Editing a nanobody against MoaD

The target is the bacterial molybdenum cofactor biosynthesis protein MoaD: MPIDLKCYATLAPLTPGNAGEFPIVDGETVLELAARLAIPHEEIKIVFVNGVTVELDHVLHDGDRVGIFPPVGGG

The starting nanobody, numbered sequentially along its chain, is: EVQLVESGGGLVQPGGSLRLSCAASGFTVKYSEHNWVRQAPGKGLEWIGEIDVDGSTFFNPSLKSLVTISRDNSKNTLYLQMNSLRAEDTATYYCTAEVADEYDPDVGLLQWGQGTTVTVSS

Predicted structure:
């Protein structure tokens, strides 16, 4: 049940090697996905699912395109 | 200094086309990844698409047939072409860049422009 996952900018190194067909657990939320990727939730500014901003409690589905963006700049 | 300035917004009639520009300074767009994002009044952000460092483009499935993204390295500028515009496309449009960190060039720092406003109205 894969998704297409991309982590952006400073989060890009946390993108897994199988991100283009990344398996998810049935009923998995964005927050749970981020935890599996070792992304601290404070490093998440915006999450797009199929181009639409979602909250961290959003439930993912097979075939979703997920983009995770960090806060602006790194200072 | 690193700066992104969007332009080309304005009033357009339904069915029309519009080309937005994103002029970059302080870095070179040739080797950067860029995204376009928009925000309609009273709504959340919506991802439009991206252009990667190798020139590959990817788009929001809902918008894929209506938009294209391009890069002009000689003008250090990104473009968003939008066609068949509808009232729901009224929004402020932003470009982003992942600009290589001065001390670690493998790290991309996220930069946003200030936005350009498009109004689609008859």
């Amino acid at each position: 049940m894969p998704i297409d996952l991309k982590c952006y900018a400073t989060l890009a190194p946390l993108t897994p090697g199988n991100a283009g067909e990344f398996p998810i657990v049935d009923g998995e939320t964005v927050l749970e996905l981020a935890a599996r990727l070792a992304i601290p939730h404070e490093e998440i500014k915006i999450v797009f699912v199929n181009g639409v901003t979602v909250e961290l409690d959003h439930v993912l589905h097979d075939g979703d395109r997920v983009g995770i963006f960090p806060p602006v700049g790194g200072g | 200094e690193v700066q992104l300035v969007e332009s080309g917004g304005g009033l357009v009639q339904p069915g029309g086309s519009l080309r937005l520009s994103c002029a970059a300074s302080g870095f070179t767009v040739k080797y950067s990844e860029h995204n376009w994002v928009r925000q309609a009044p009273g709504k959340g952000l919506e991802w439009i698409g991206e252009i990667d460092v190798d020139g590959s483009t990817f788009f929001n499935p809902s918008l894929k047939s209506l938009v294209t993204i391009s890069r002009d390295n000689s003008k250090n500028t990104l473009y968003l072409q939008m066609n068949s515009l509808r009232a729901e496309d009224t929004a402020t449009y932003y470009c982003t860049a992942e600009v290589a960190d001065e001390y670690d060039p493998d790290v991309g720092l996220l930069q946003w422009g200030q936005g350009t406003t498009v109004t689609v109205s008859s």

All structures and binding effects here are computed estimates that would need experiments to confirm them.

Step 1. Problem: I only have budget for variants predicted to improve binding. Does N35Y with L110Y qualify?

Solution: It doesn't; predicted binding falls far below that of the start, which remains the parent sequence. Originally, the binder's Asn35 in CDR1 rests on target Phe69, while its Leu110 in CDR3 lies against target Ala9 and Pro70 and shares a backbone hydrogen bond with Gly73. Two bulky tyrosines may overcrowd this patch, but the variant has no reliable modelled position to show it.

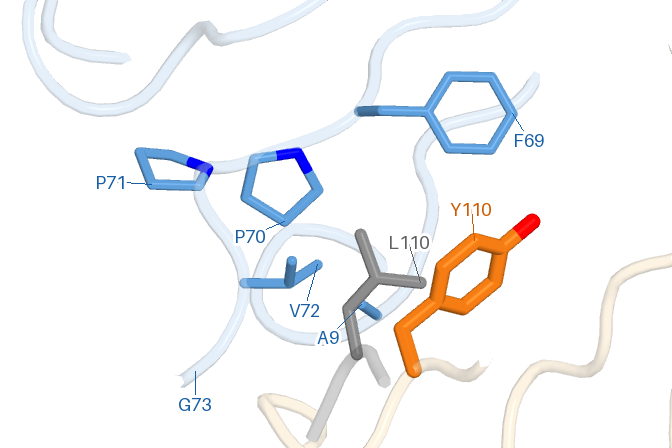
L110Y near target Ala9, Phe69, Pro70 and Gly73, with the old side chain gray, the new one orange and target residues blue. In every panel, a dashed line is a polar contact in that particular model; the description keeps to bonds found in a majority of the models.

Step 2. Problem: Indicate whether F58L with L110V raises, lowers or preserves predicted binding.

Solution: It lowers it sharply, so neither edit is kept. The binder's Phe58 in CDR2 only grazes target Arg65, whereas its Leu110 is closely engaged. Valine may be too short to reach target Ala9 and Pro70, although the new complex is too uncertain to inspect.

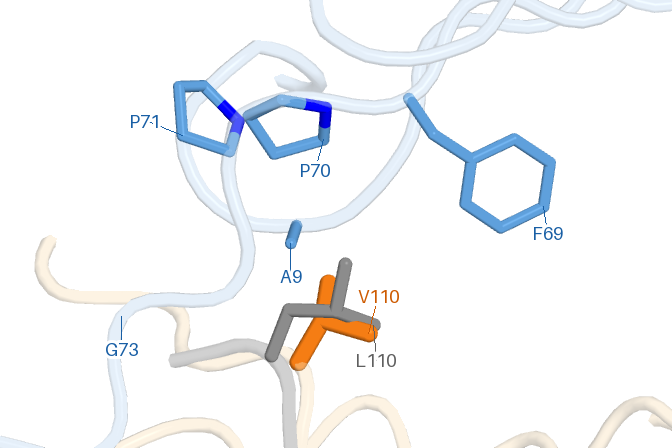
L110V beside target Ala9, Phe69, Pro70 and Gly73.

Step 3. Problem: Could you advise me whether F58E with E98D weakens or strengthens the modelled grip?

Solution: It strengthens it, and this variant becomes the parent sequence. The binder's Glu58 lies along target Arg65 and forms a salt bridge with it, despite the like charge of target Asp4 nearby. In CDR3, the shorter Asp98 still touches target Ala9 and hydrogen-bonds to its backbone. Elsewhere, binder Val107 meets target Thr10, and binder Asp52 loses its salt bridge to target Lys6. The new charge pair plausibly helps, but either edit could contribute.

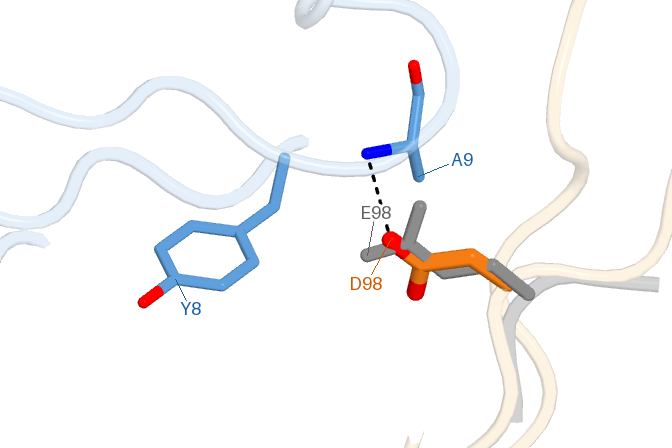
E98D beside target Tyr8 and Ala9.

Step 4. Problem: My budget covers only predicted improvements. Does N35Y with Q111L qualify?

Solution: It doesn't; expected binding drops steeply, and the parent sequence stays. Before editing, binder Gln111 in CDR3 hydrogen-bonds to the backbone of target Gly73, which a leucine side chain cannot do. Tyrosine may also be too large for the binder's position 35, next to target Phe69. Without a dependable placement, both ideas remain inferences.

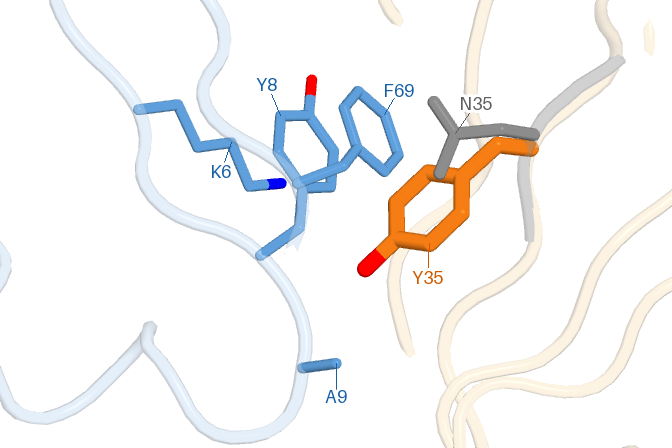
N35Y near target Lys6, Tyr8, Ala9 and Phe69.

Step 5. Problem: Indicate whether L109R with L110I raises, lowers or preserves computed binding.

Solution: It lowers it greatly, and both CDR3 edits are dropped. Binder Leu109 sits against target Gly73, but arginine only brushes that residue, Ala9 and Thr10. Binder Ile110 holds on to target Phe69 and Pro70 while losing Ala9 and the backbone hydrogen bond to Gly73. Isoleucine branches closer to the backbone than leucine, so shape may matter as well as hydrophobicity.

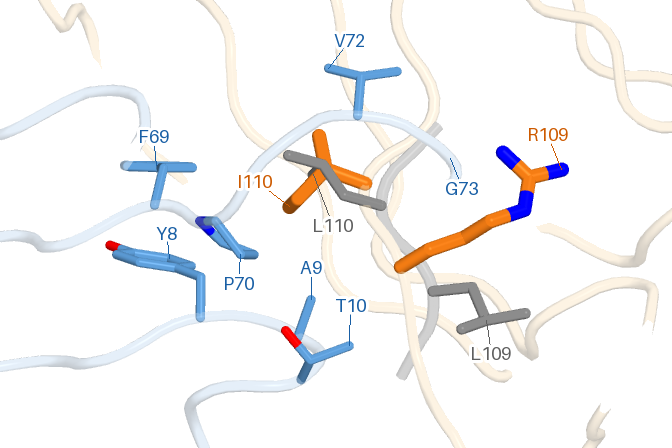
L110I and L109R with target Ala9, Thr10, Phe69, Pro70 and Gly73.

Step 6. Problem: Would D98G with D106S weaken or strengthen the predicted grip?

Solution: It weakens it severely, leaving the parent sequence in place. Glycine removes the side chain with which binder Asp98 engages target Ala9, and may loosen CDR3. Asp106 in the same loop hardly reaches target Pro13, making D98G the likelier cause, though the variant's own contacts cannot be established.

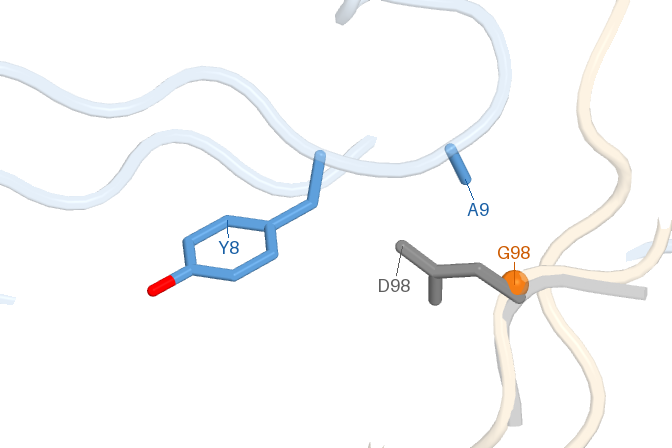
D98G beside target Tyr8 and Ala9.

Step 7. Problem: I can fund only variants expected to bind better. Does N35L with G108W qualify?

Solution: It doesn't; predicted binding goes far down, and the pair is discarded. In the parent sequence, Asn35 contacts target Phe69, and Gly108 in CDR3 shares a backbone hydrogen bond with target Thr10. One edit removes a polar amide and the other adds a large ring, but no trustworthy complex emerges to tell their effects apart.

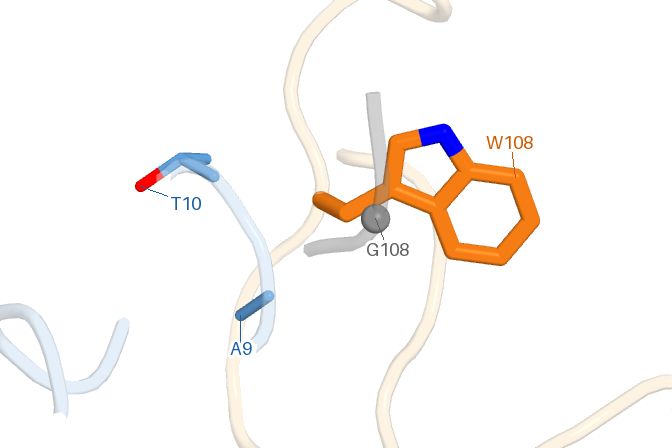
G108W beside target Ala9 and Thr10.

Step 8. Problem: Indicate whether E58D with V107L raises, lowers or preserves modelled binding.

Solution: It lowers it, so the parent sequence stands. Binder Asp58 keeps the salt bridge to target Arg65 and is no longer close to target Asp4, but gives up glutamate's packing along the arginine. In CDR3, Val107 touches target Thr10, whereas Leu107 finds no lasting partner. This step alone cannot assign the cost.

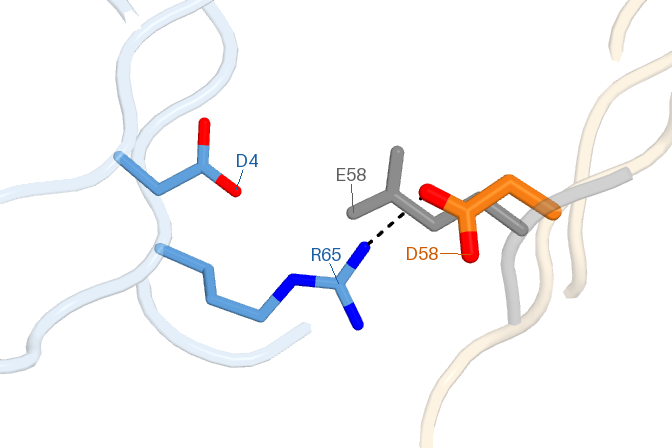
E58D with target Asp4 and Arg65.

Step 9. Problem: Could you tell me whether N35W with L109S weakens or strengthens the computed grip?

Solution: It weakens it greatly, and neither edit is retained. Tryptophan may not fit where binder Asn35 meets target Phe69, and serine offers much less surface than binder Leu109 to cover target Gly73. The binder's placement is too doubtful to confirm either explanation.

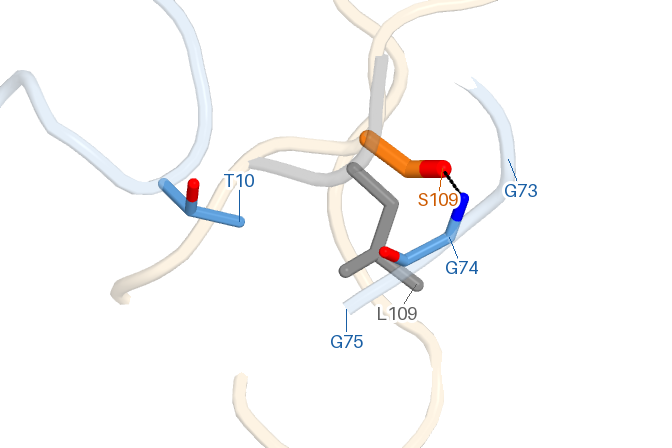
L109S near target Thr10, Gly73, Gly74 and Gly75.

Step 10. Problem: Only predicted gains fit my budget. Does E58D with G108L qualify?

Solution: It qualifies; predicted binding goes up, giving a new parent sequence. Binder Leu108 keeps the backbone hydrogen bond to target Thr10 and adds a nonpolar contact with target Ala9. Binder Asp58 still pairs with target Arg65, while binder Val107 loses contact with Thr10. Step 8 makes the same E58D edit on the same parent, so the difference points to G108L as the more useful companion, probably because it covers Ala9.

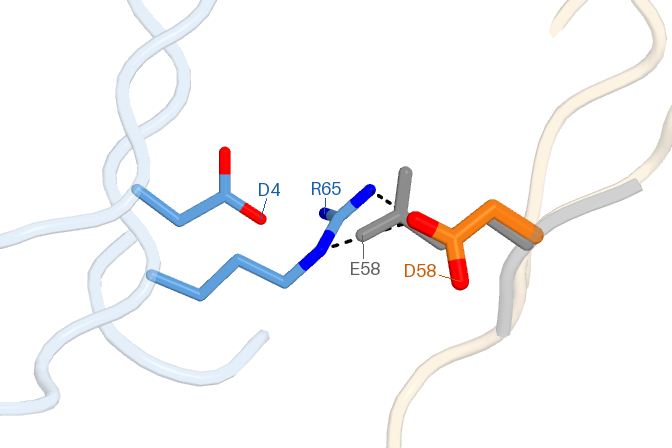
E58D beside target Asp4 and Arg65.

Step 11. Problem: Indicate whether D98I with L110S raises, lowers or preserves expected binding.

Solution: It lowers it steeply, and the parent sequence is unchanged. Isoleucine cannot reproduce the side-chain hydrogen bond from binder Asp98 to target Ala9. Small, polar serine seems a poor substitute for binder Leu110 against the target's Phe69 and Pro70 rings. This reasoning rests on the old contacts, as the new ones are unresolved.

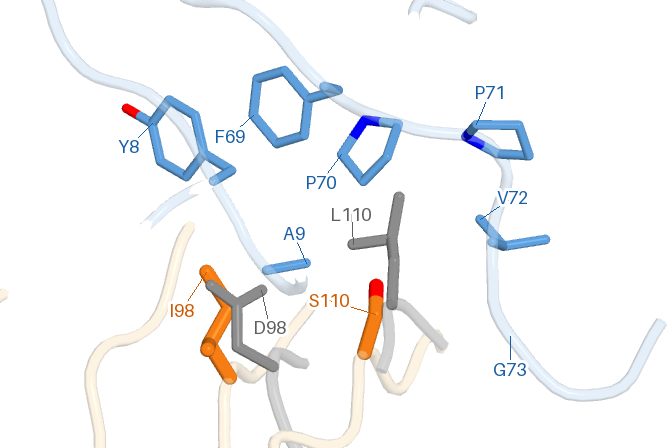
L110S and D98I with target Tyr8, Ala9, Phe69 and Pro70.

Step 12. Problem: Does E50S with D58Y weaken or strengthen the modelled grip?

Solution: It weakens it sharply, so both CDR2 edits are set aside. Binder Glu50 lies against target Lys6, forms a salt bridge with it and hydrogen-bonds to target Tyr8; serine sustains none of this. Binder Tyr58 only skims target Arg65, and binder Glu33 loses contact with Tyr8. Removing two acids that face positive charges probably explains the decline.

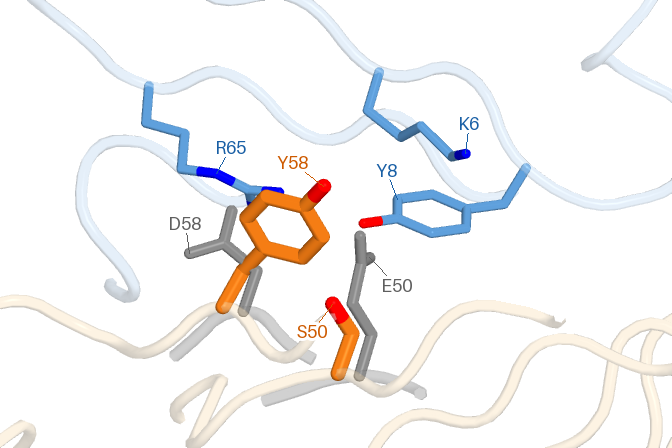
E50S and D58Y with target Lys6, Tyr8 and Arg65.

Step 13. Problem: I can pay only for better predicted binding. Does D98Y with L110V qualify?

Solution: It doesn't; computed binding falls a long way, and the pair is dropped. A large ring replaces binder Asp98 beside target Ala9, while a shorter side chain replaces binder Leu110 beside target Phe69 and Pro70. Either could unseat CDR3, but no credible arrangement is available to check.

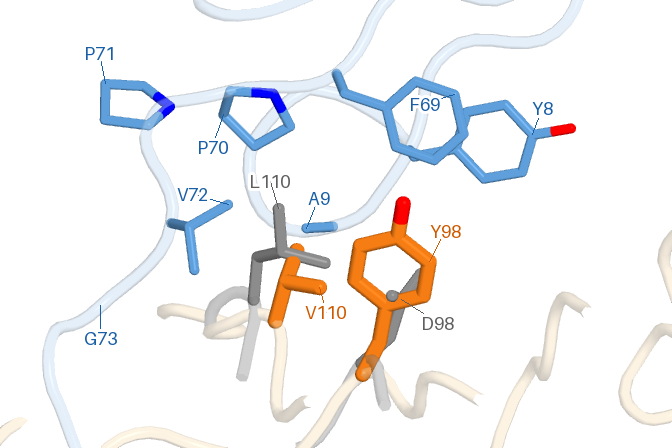
L110V and D98Y near target Ala9, Phe69, Pro70 and Gly73.

Step 14. Problem: Indicate whether D58Y with Q111N raises, lowers or preserves predicted binding.

Solution: It roughly preserves it, and the parent sequence stays. Binder Tyr58 trades the salt bridge with target Arg65 for packing against it, binder Asn111 loses glutamine's faint contact with target Gly73, and binder Asp52 regains its salt bridge to target Lys6. Since D58Y is tolerated here, E50S looks like the main liability in step 12.

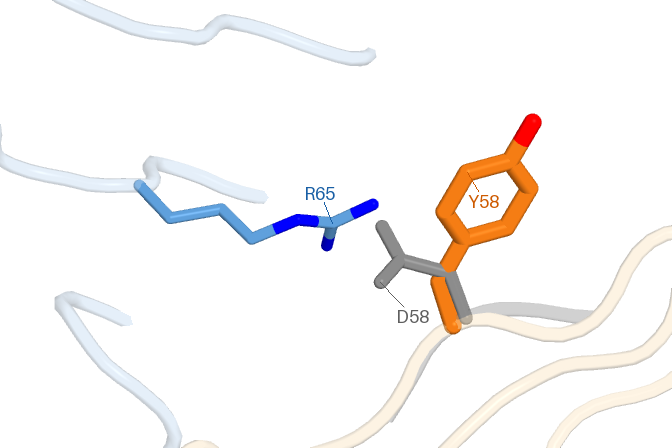
D58Y beside target Arg65.

Step 15. Problem: Could you advise me whether D98Y with L110W weakens or strengthens the expected grip?

Solution: It weakens it greatly, so neither edit carries forward. Binder Tyr98 reaches target Ala9, Phe69 and Pro70, hydrogen-bonding to the backbone of Pro70 instead of Ala9. Binder Trp110 meets target Ile46 and Phe69 but loses Pro70 and the backbone bond to Gly73. Binder Leu108 also loses its backbone bond to target Thr10. The rings appear to gain contacts at the expense of the loop's anchors.

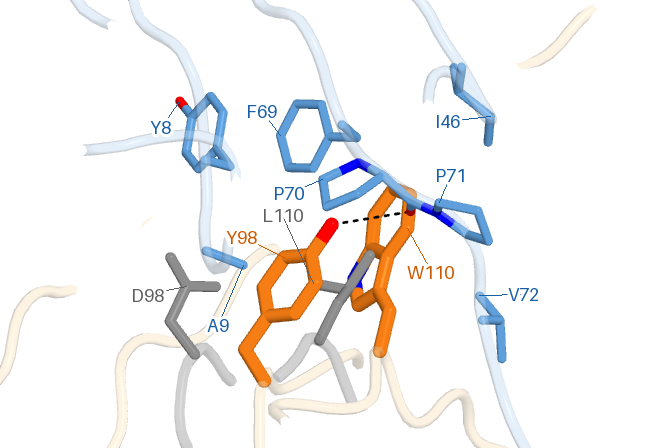
L110W and D98Y with target Ala9, Ile46, Phe69 and Pro70.

Step 16. Problem: My budget is reserved for predicted improvements. Does D98N with L110W qualify?

Solution: It doesn't; modelled binding is far lower, and the parent sequence holds. Binder Asn98 touches target Ala9 without the hydrogen bond. Binder Trp110 spreads over target Ala9, Ile46, Phe69 and Pro70 but lacks the backbone bond to Gly73. The binder's Asn35, Glu50 and Leu109 also lose their packing against target Phe69, Lys6 and Gly73, respectively, suggesting that the fit is disturbed well beyond the edited positions.

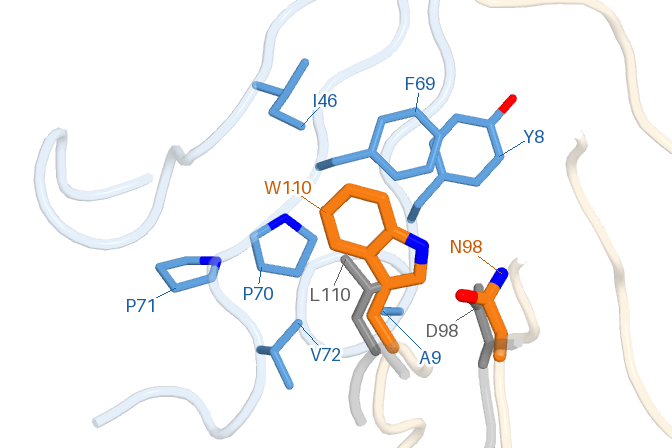
L110W and D98N with target Ala9, Ile46, Phe69 and Pro70.

Step 17. Problem: Indicate whether N35D with L109V raises, lowers or preserves computed binding.

Solution: It lowers it severely, and both edits are discarded. Binder Asp35 touches target Tyr8 as well as Phe69, but burying a charge among these rings may be costly. Binder Val109 has only glancing contacts, including with target Gly73, where leucine sits snugly. Binder Asp52 regains its salt bridge to target Lys6, while framework Leu45 loses a backbone hydrogen bond to target Thr53.

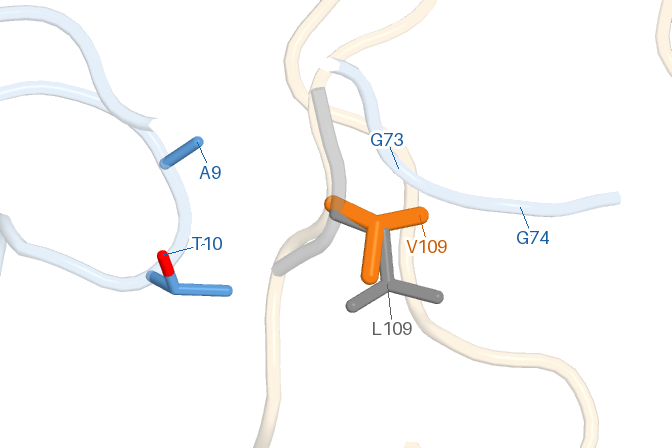
L109V near target Ala9, Thr10, Gly73 and Gly74.

Step 18. Problem: Would E33L with L110M weaken or strengthen the predicted grip?

Solution: It strengthens it, and both edits are kept. In CDR1, Leu33 gives up glutamate's salt bridge to target Lys6 but stays against target Tyr8, and binder Asp52 now pairs with that lysine. Binder Met110 retains target Phe69, Pro70 and the backbone bond to Gly73 while adding Tyr8 and Ala9. Its flexible, unbranched chain may fill the patch without displacing the loop, although neither edit is tested alone.

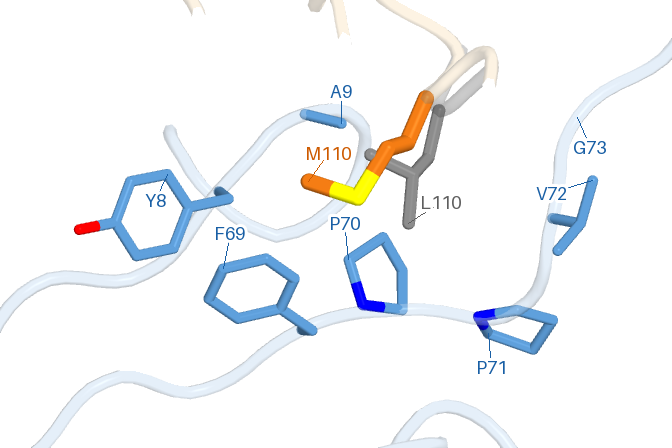
L110M with target Tyr8, Ala9, Phe69, Pro70 and Gly73.

The best design overall carries E33L, F58D, E98D, G108L and L110M. It is predicted to bind far better than the start, with a confidently modelled interface, and its sequence is: EVQLVESGGGLVQPGGSLRLSCAASGFTVKYSLHNWVRQAPGKGLEWIGEIDVDGSTDFNPSLKSLVTISRDNSKNTLYLQMNSLRAEDTATYYCTADVADEYDPDVLLMQWGQGTTVTVSS

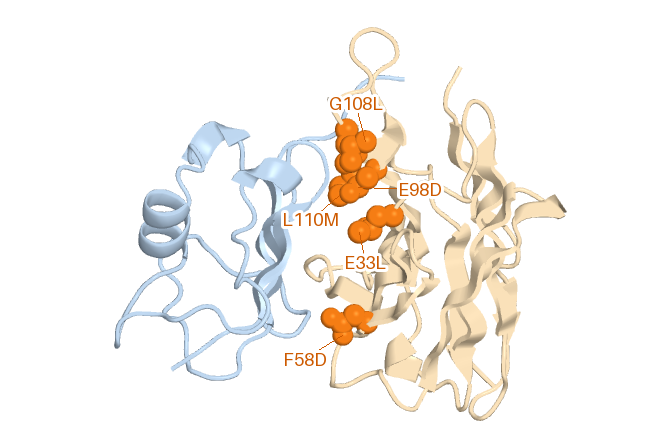
The whole final complex, with the target pale blue, the binder pale orange and side chains that differ from the start as orange spheres.

Against this target, the predictions favor a CDR3 that adds nonpolar contact while keeping its backbone hydrogen bonds to target Thr10 and Gly73. In the binder, that means a flexible hydrophobic residue such as methionine at 110, leucines at 108 and 109, and a short acid at 98 to engage the backbone of target Ala9.

They also favor acids at binder positions 50 and 52, facing target Lys6, with Glu50 also reaching target Tyr8 and Arg65. Binder position 58 seems more forgiving: an acid pairs with Arg65, but tyrosine can be tolerated. The binder's Leu33 and small, neutral Asn35 suit target Tyr8 and Phe69. Its framework residues Val37, Leu45, Trp47 and Trp112 cover the hydrophobic surface around target Ile46, Phe48 and Val72, though no step tests them.

The predictions argue against aromatic, small or beta-branched residues at binder position 110, extra bulk or negative charge at 35, replacing Leu109, and removing the acids at 50 or 98. Because the edits all come in pairs, these preferences are inferences, best supported where a pattern repeats.